The target is a DUF2249 domain-containing protein from Mycobacteriaceae, possibly a single domain of it: MFMTLFDDPHAIDDTDEFDVRQIPKSQRHPMIFARFDALAAGESFVLVNSHDPIHLREEFARDRPGAYEWRYLEGSQSDRLWRIRIVRITEGDLLGLL

The starting nanobody, numbered sequentially along its chain, is: EVQLVESGGGLVQPGGSLRLSCTASGMILKIADMGWYRQAPGNQRELAATITSSGSTIYADSVKGRFTISRDKNTVYLQMNSLKPEDTAVYYCHLYALVRGVPTRDYWGQGTQVTVSS

Computed backbone of the complex, before any changes:
């Protein structure tokens, strides 16, 4: 039975949300990368932001190429609510500690 | 298993100071961030201050200039100065960490009451 392996859309789990809306904008990226770098391969968290974090996405593409997956779960400019699942897909981040 | 040992809460007058401490123990491989969240009655839990593995400090706007976070290995300290009644809350030690044999996740202390009242 593979029912436990399905990625359930309503499984946006409160325990894996990282809401940065109350964090000053200039301080968000260091905290987000610290959390990403602590994930094991296959783990993820849901970033909750007030804007589409285009610059953060560009930083991920530049600084962590091939190591992540970026999935928009929700995006509304009018409600100022964006939810993005960021998945760690490689184990190579032990090298990042060096 | 992770244990968080908190201390330093209590009752103070407005304008007073408190120092919170929290020590994390267990099979911790990496701490991404460690700090304090707070929850006043009727409110959602909110960040007060945290410090990242790179040493970056993050403060809520409501506490900047009054609170100072610092870390020494697996112990985090929150110096709270110029306390106001609106700082009254339960303060929870928090860390986001990779622990041996456990998926990376948040860990929470039991909370310590801070009451600022005349």
């Amino acid at each position: 039975m593979f029912m436990t392996l399905f990625d359930d859309p309503h499984a946006i789990d409160d325990t894996d949300e990282f809401d940065v809306r109350q964090i000053p904008k200039s301080q968000r990226h260091p905290m987000i990368f610290a959390r990403f770098d602590a994930l094991a391969a296959g783990e993820s968290f849901v970033l909750v932001n007030s804007h589409d974090p285009i610059h953060l996405r560009e930083e991920f593409a530049r600084d962590r190429p091939g190591a992540y997956e970026w999935r928009y779960l929700e995006g509304s400019q009018s409600d100022r609510l964006w939810r993005i699942r960021i998945v760690r897909i490689t184990e190579g981040d032990l090298l990042g500690l060096l | 298993e992770v244990q968080l040992v908190e201390s330093g809460g209590g009752l103070v007058q407005p304008g007073g100071s408190l120092r919170l401490s929290c020590t994390a123990s267990g099979m911790i491989l990496k701490i991404a961030d460690m700090g304090w969240y707070r929850q006043a009655p009727g409110n959602q839990r909110e960040l007060a201050a945290t410090i990242t593995s790179s040493g970056s400090t993050i403060y809520a706007d409501s506490v900047k200039g009054r609170f100072t976070i610092s870390r020494d290995k697996n112990t985090v300290y929150l110096q709270m100065n110029s306390l106001k009644p609106e700082d009254t809350a339960v303060y929870y030690c928090h860390l986001y960490a990779l622990v041996r044999g456990v998926p990376t996740r948040d860990y929470w202390g039991q909370g310590t009451q801070v009451t600022v009242s005349s």

Every structure and every effect on binding described here is a computed prediction, not a measurement.

What does I58Y do in the binder's CDR2? The original isoleucine rests against Q27 and M31, on a helix of the target. The variant is predicted to bind worse, so I58 stays. No reliable binding arrangement emerges, which leaves the cause uncertain, but the rigid tyrosine ring may fit this spot less well than a compact aliphatic side chain.

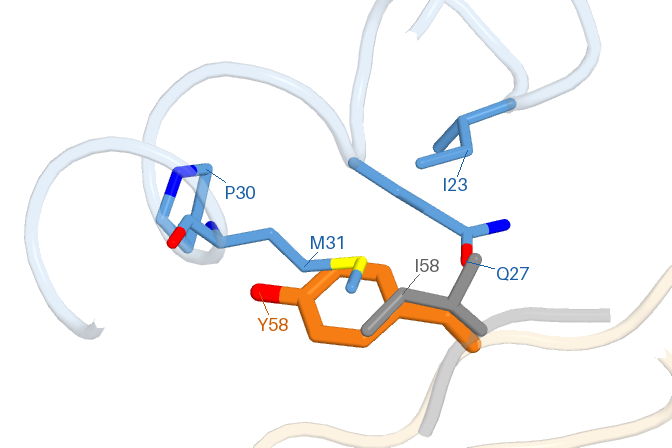
I58Y beside target I23, Q27, P30 and M31, with the old side chain in gray, the new one in orange and target residues in blue. In every panel, a dashed line is a polar contact in that particular model; the text goes by what most predictions agree on, which may be fewer bonds.

How about T52I, in the same loop? The binder's threonine lies against the target's M31 and A34. With this edit the modelled interface improves greatly, and the variant becomes the best design so far. Isoleucine keeps those contacts and also reaches target P30, although binder A32 loses touch with A34. Proline, methionine and alanine make a nonpolar patch, so trading a hydroxyl for more hydrocarbon probably covers it better while preserving threonine's branched shape.

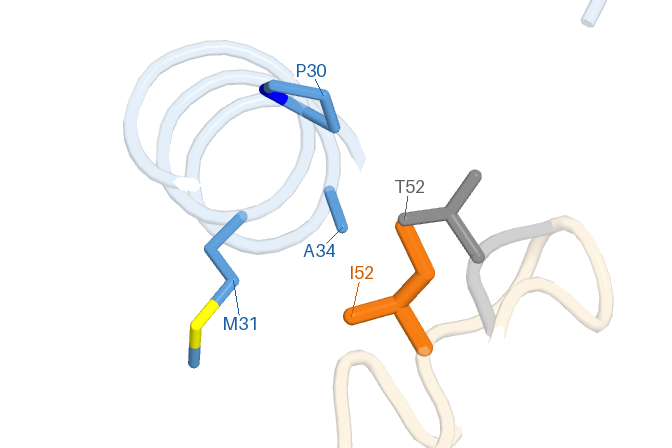
T52I with target P30, M31 and A34.

With I52 in place, what comes of I58S? This edit puts a small polar residue where isoleucine meets the target's Q27 and M31. It is predicted to be very damaging and is dropped. The nanobody docks differently, with serine hydrogen bonding to target E74 and R83. Those bonds evidently do not make up for the change, suggesting that isoleucine's nonpolar bulk helps hold the original arrangement.

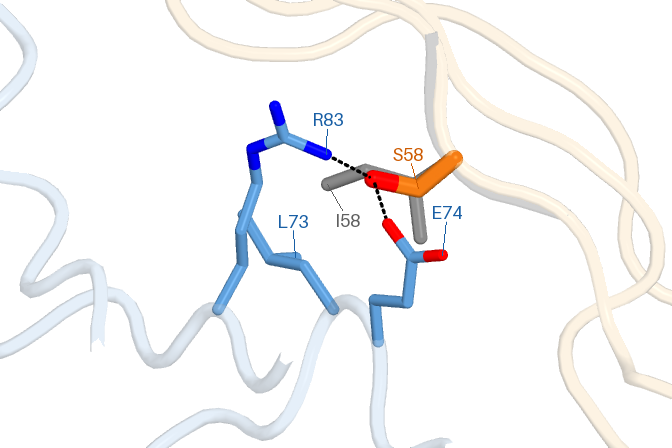
An overlay of I58S with target L73, E74 and R83.

What happens with I52W? The binder's isoleucine currently covers target P30, M31 and A34. Tryptophan is predicted to destabilize the complex severely, and I52 is kept. The variant cannot be placed on the target with any certainty. Since isoleucine outperforms both threonine and tryptophan, the patch seems to favor a nonpolar side chain of moderate size.

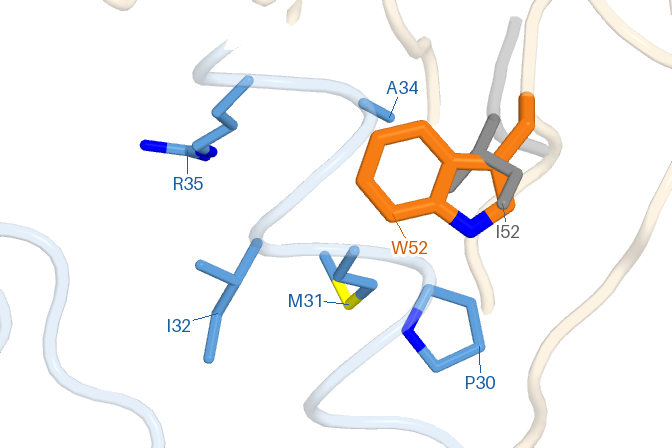
An overlay of I52W with target P30, M31, I32, A34 and R35.

Moving to CDR3, how does L98R fare? The binder's leucine only grazes target A38, near the end of the helix. The edit is predicted to be advantageous and joins T52I in the best design so far. Arginine lies against A40 in the target's following loop, while binder T104 gives up its hydrogen bond to the backbone of A38. No salt bridge appears, so the benefit may come from the reach of a long, flexible side chain.

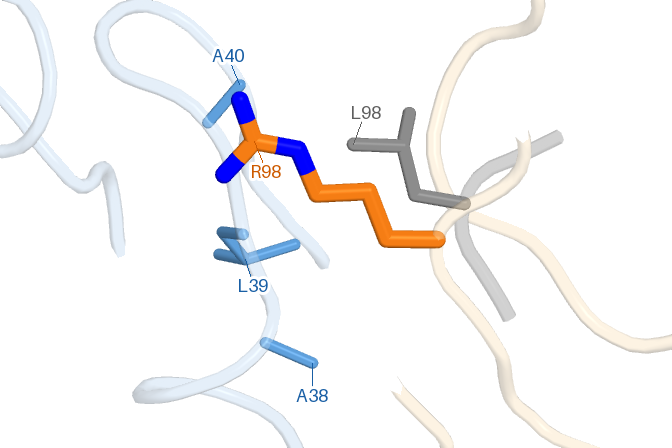
L98R with target A38, L39 and A40.

What is the effect of D106W, further along CDR3? The binder's aspartate forms a salt bridge with target R35. Here the modelled interface deteriorates sharply, so D106 remains. The nanobody adopts another orientation, where tryptophan touches target F18, Q22 and I23 and hydrogen bonds to the backbone of D19. The lost charge pair is a likely cause, though the added bulk could also contribute.

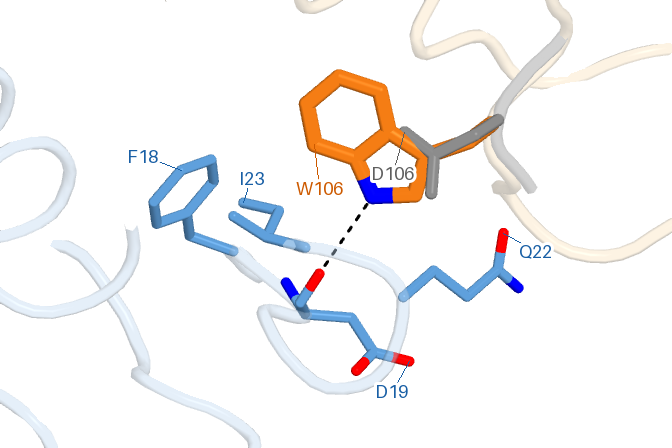
An overlay of D106W with target F18, D19, Q22 and I23.

Back in CDR2, what about I58N? Asparagine is close in size to the isoleucine that contacts target Q27 and M31, but it is polar. This variant is predicted to bind much worse and is set aside. Asparagine touches target P24 and Q27 but no longer M31. Taken with tyrosine and serine, this suggests that position 58 needs both a suitable shape and an aliphatic surface to put against the methionine.

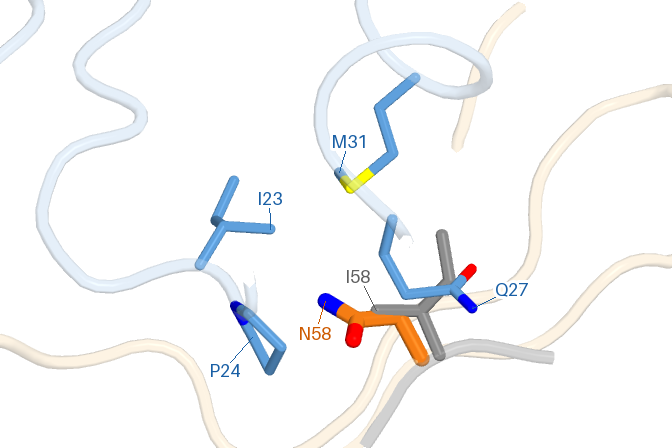
I58N with target I23, P24, Q27 and M31.

What does D33E bring to CDR1? The binder's aspartate makes a salt bridge with target R35, and glutamate carries the same charge on a longer side chain. The edit is predicted to stabilize the complex, and it is carried forward with T52I and L98R. The salt bridge persists, while binder A32 loses contact with R35 and binder T50 with target M31. The contacts alone do not explain the gain, though the extra methylene may allow a more comfortable charge pairing.

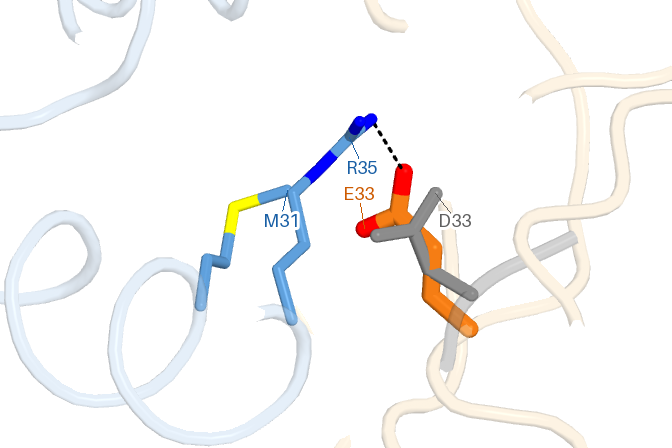
D33E with target M31 and R35.

How does CDR3 respond to P103A? The binder's proline just brushes E43, on a strand of the target. The edit is predicted to be tolerated, but with no real gain it is not adopted. Alanine makes the same marginal contact, so the proline ring seems to matter little to this interface.

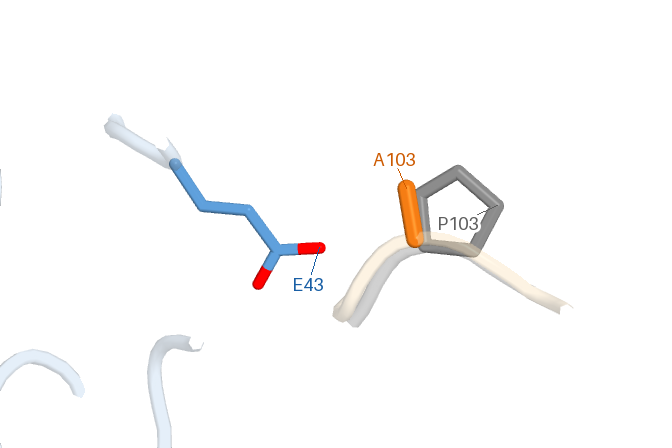
P103A with target E43.

What follows from E33F? This replaces the binder's glutamate, paired with target R35, with an uncharged aromatic ring. Binding is predicted to be worse, and E33 stays. Phenylalanine touches target F18, M31, A34 and R35, and binder T104 regains its hydrogen bond to A38. However, the salt bridge is gone and binder I52 loses contact with M31. Broader packing apparently cannot replace an acid here, and the ring may also crowd I52.

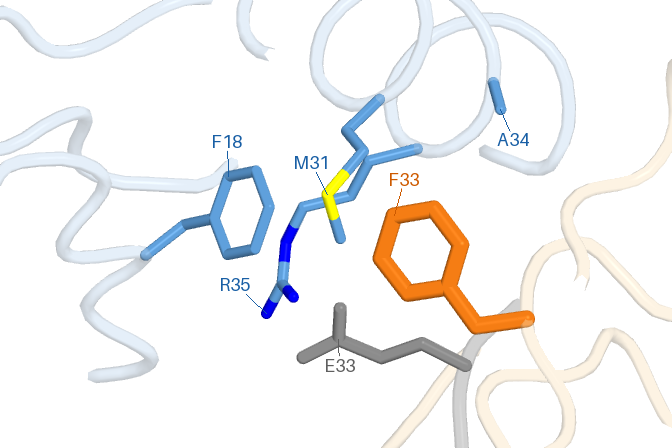
E33F with target F18, M31, A34 and R35.

Where does K30R lead, also in CDR1? The binder's lysine hydrogen bonds to the backbone of target D37 and leans on A38. The modelled interface is essentially unchanged, so lysine is retained. Arginine reproduces those interactions but brings its positive charge near target R88. Either long basic residue seems able to fill the role, and repulsion may offset any advantage of arginine.

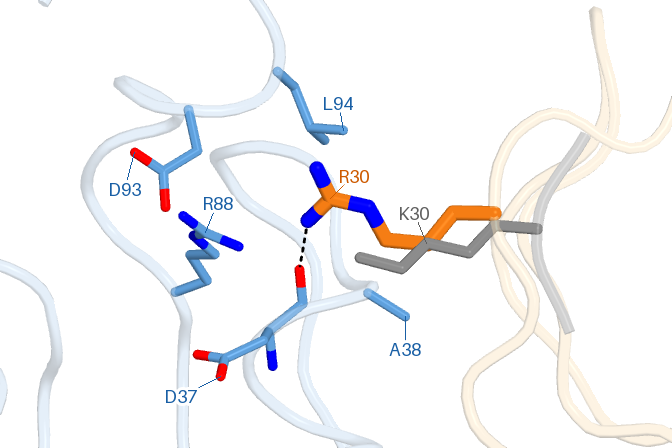
K30R with target D37, A38, R88, D93 and L94.

And V102L, in CDR3? The binder's valine makes only a glancing contact with target E43. Leucine is predicted to bind about as well and is not taken up. It has no lasting contact with the target, consistent with a peripheral position where an extra carbon has nothing to cover.

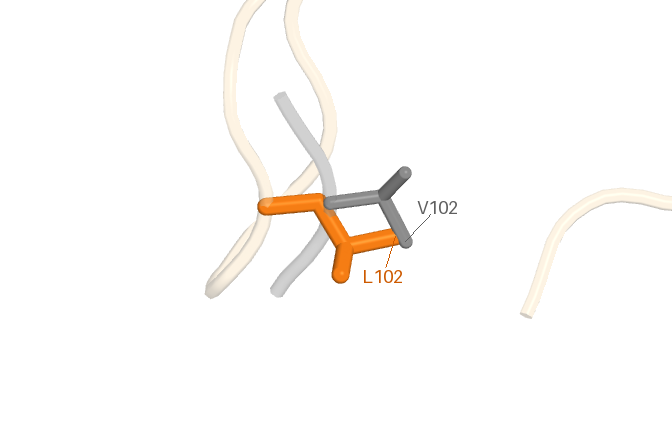
V102L, with no target residue close enough to be drawn.

What does R98Y do? The binder's arginine currently rests against target A40. Tyrosine is predicted to be damaging, leaving R98 in place. The nanobody shifts, and the ring only skims target A38, much as leucine did. Binder T104 recovers its hydrogen bond to the A38 backbone, so that bond is no guarantee of a better prediction. Reaching A40, which only arginine does among the residues tried, looks more useful.

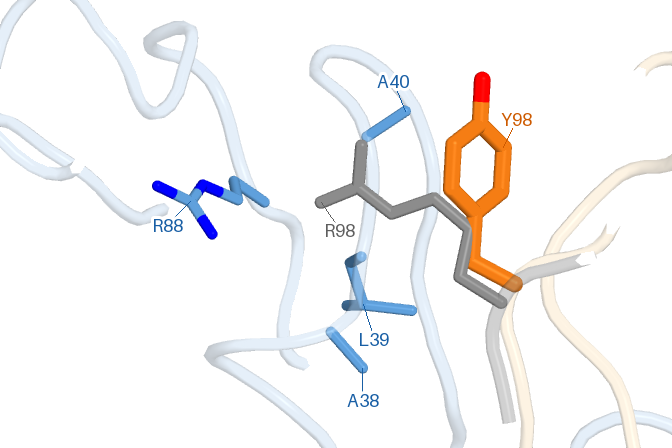
R98Y with target A38, L39, A40 and R88.

How about R105K, also in CDR3? This binder arginine has no persistent contact with the target. The swap is predicted to be neutral, and R105 is kept. Lysine does not engage the target either, and preserving a flexible, positive side chain probably leaves the loop much as it was.

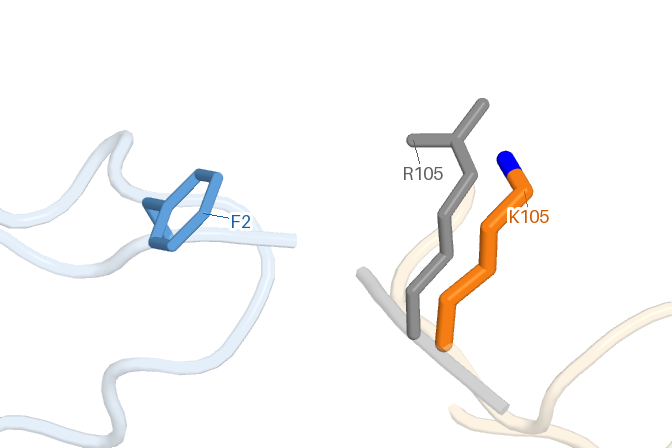
R105K with target F2.

What about R105W at the same position? The arginine, which stays clear of the target, now gives way to a large aromatic residue. The modelled interface deteriorates badly, and the edit is discarded. No trustworthy docking arrangement is found, so contacts offer no explanation. Given that lysine is tolerated, the loss of charge or the bulky ring might disturb CDR3 between T104 and D106, which both engage the target.

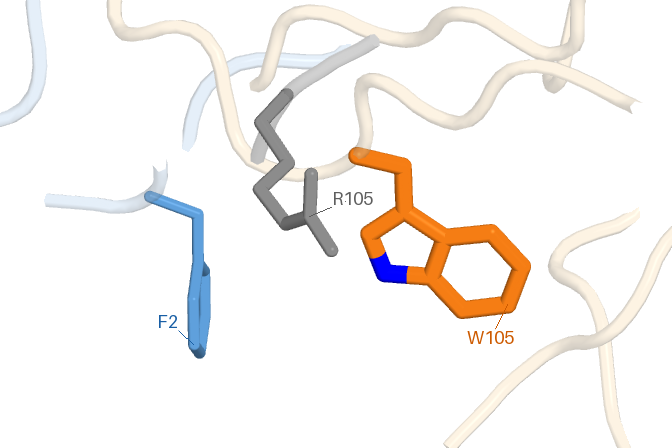
An overlay of R105W with target F2.

What comes of T57S in CDR2? The binder's threonine lightly touches target Q27. The edit is predicted to be tolerated without improving binding, so T57 stays. Serine makes no consistent target contact, and binder T104 again hydrogen bonds to the A38 backbone. The threonine's methyl group appears to contribute little.

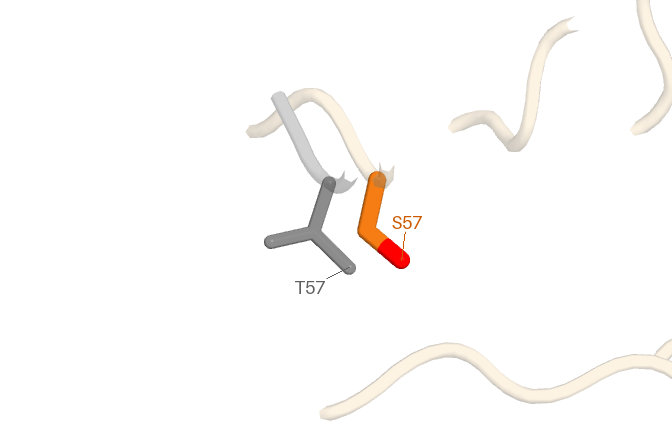
T57S, with no target residue close enough to be drawn.

The best design overall is D33E+T52I+L98R, which has a confidently modelled interface and is predicted to bind far better than the starting nanobody. Its sequence is: EVQLVESGGGLVQPGGSLRLSCTASGMILKIAEMGWYRQAPGNQRELAATIISSGSTIYADSVKGRFTISRDKNTVYLQMNSLKPEDTAVYYCHLYARVRGVPTRDYWGQGTQVTVSS

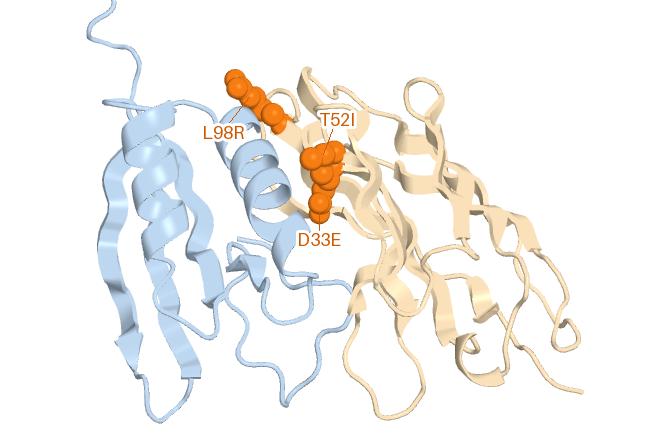
The final complex, with the target in pale blue, the binder in pale orange and the side chains that differ from the start as orange spheres.

For this target, the predictions favor a binder that combines nonpolar packing and charge pairing along the helix from Q27 to A38. Binder positions 52 and 58 do best with isoleucine, the former covering target P30, M31 and A34, the latter Q27 and M31. Target R35 calls for acidic partners at binder positions 33 and 106, with glutamate preferred over aspartate at 33, and binder Y96 lies against it too.

Toward the helix's end, lysine or arginine at binder position 30 meets the target's D37 backbone and A38, while arginine at 98 reaches A40. Binder T104 contacts target L39 and hydrogen bonds with E43, although neither it nor Y96 was varied. Binder positions 57, 102 and 103 accept the modest changes tried, with no predicted gain.

The predictions argue against small or mid-sized polar residues at binder position 58, against giving up either acid facing R35, and against the aromatic replacements tried at 33, 52, 58, 98, 105 and 106. What they favor is a modest extension in reach that matches the local chemistry and keeps the salt bridges intact.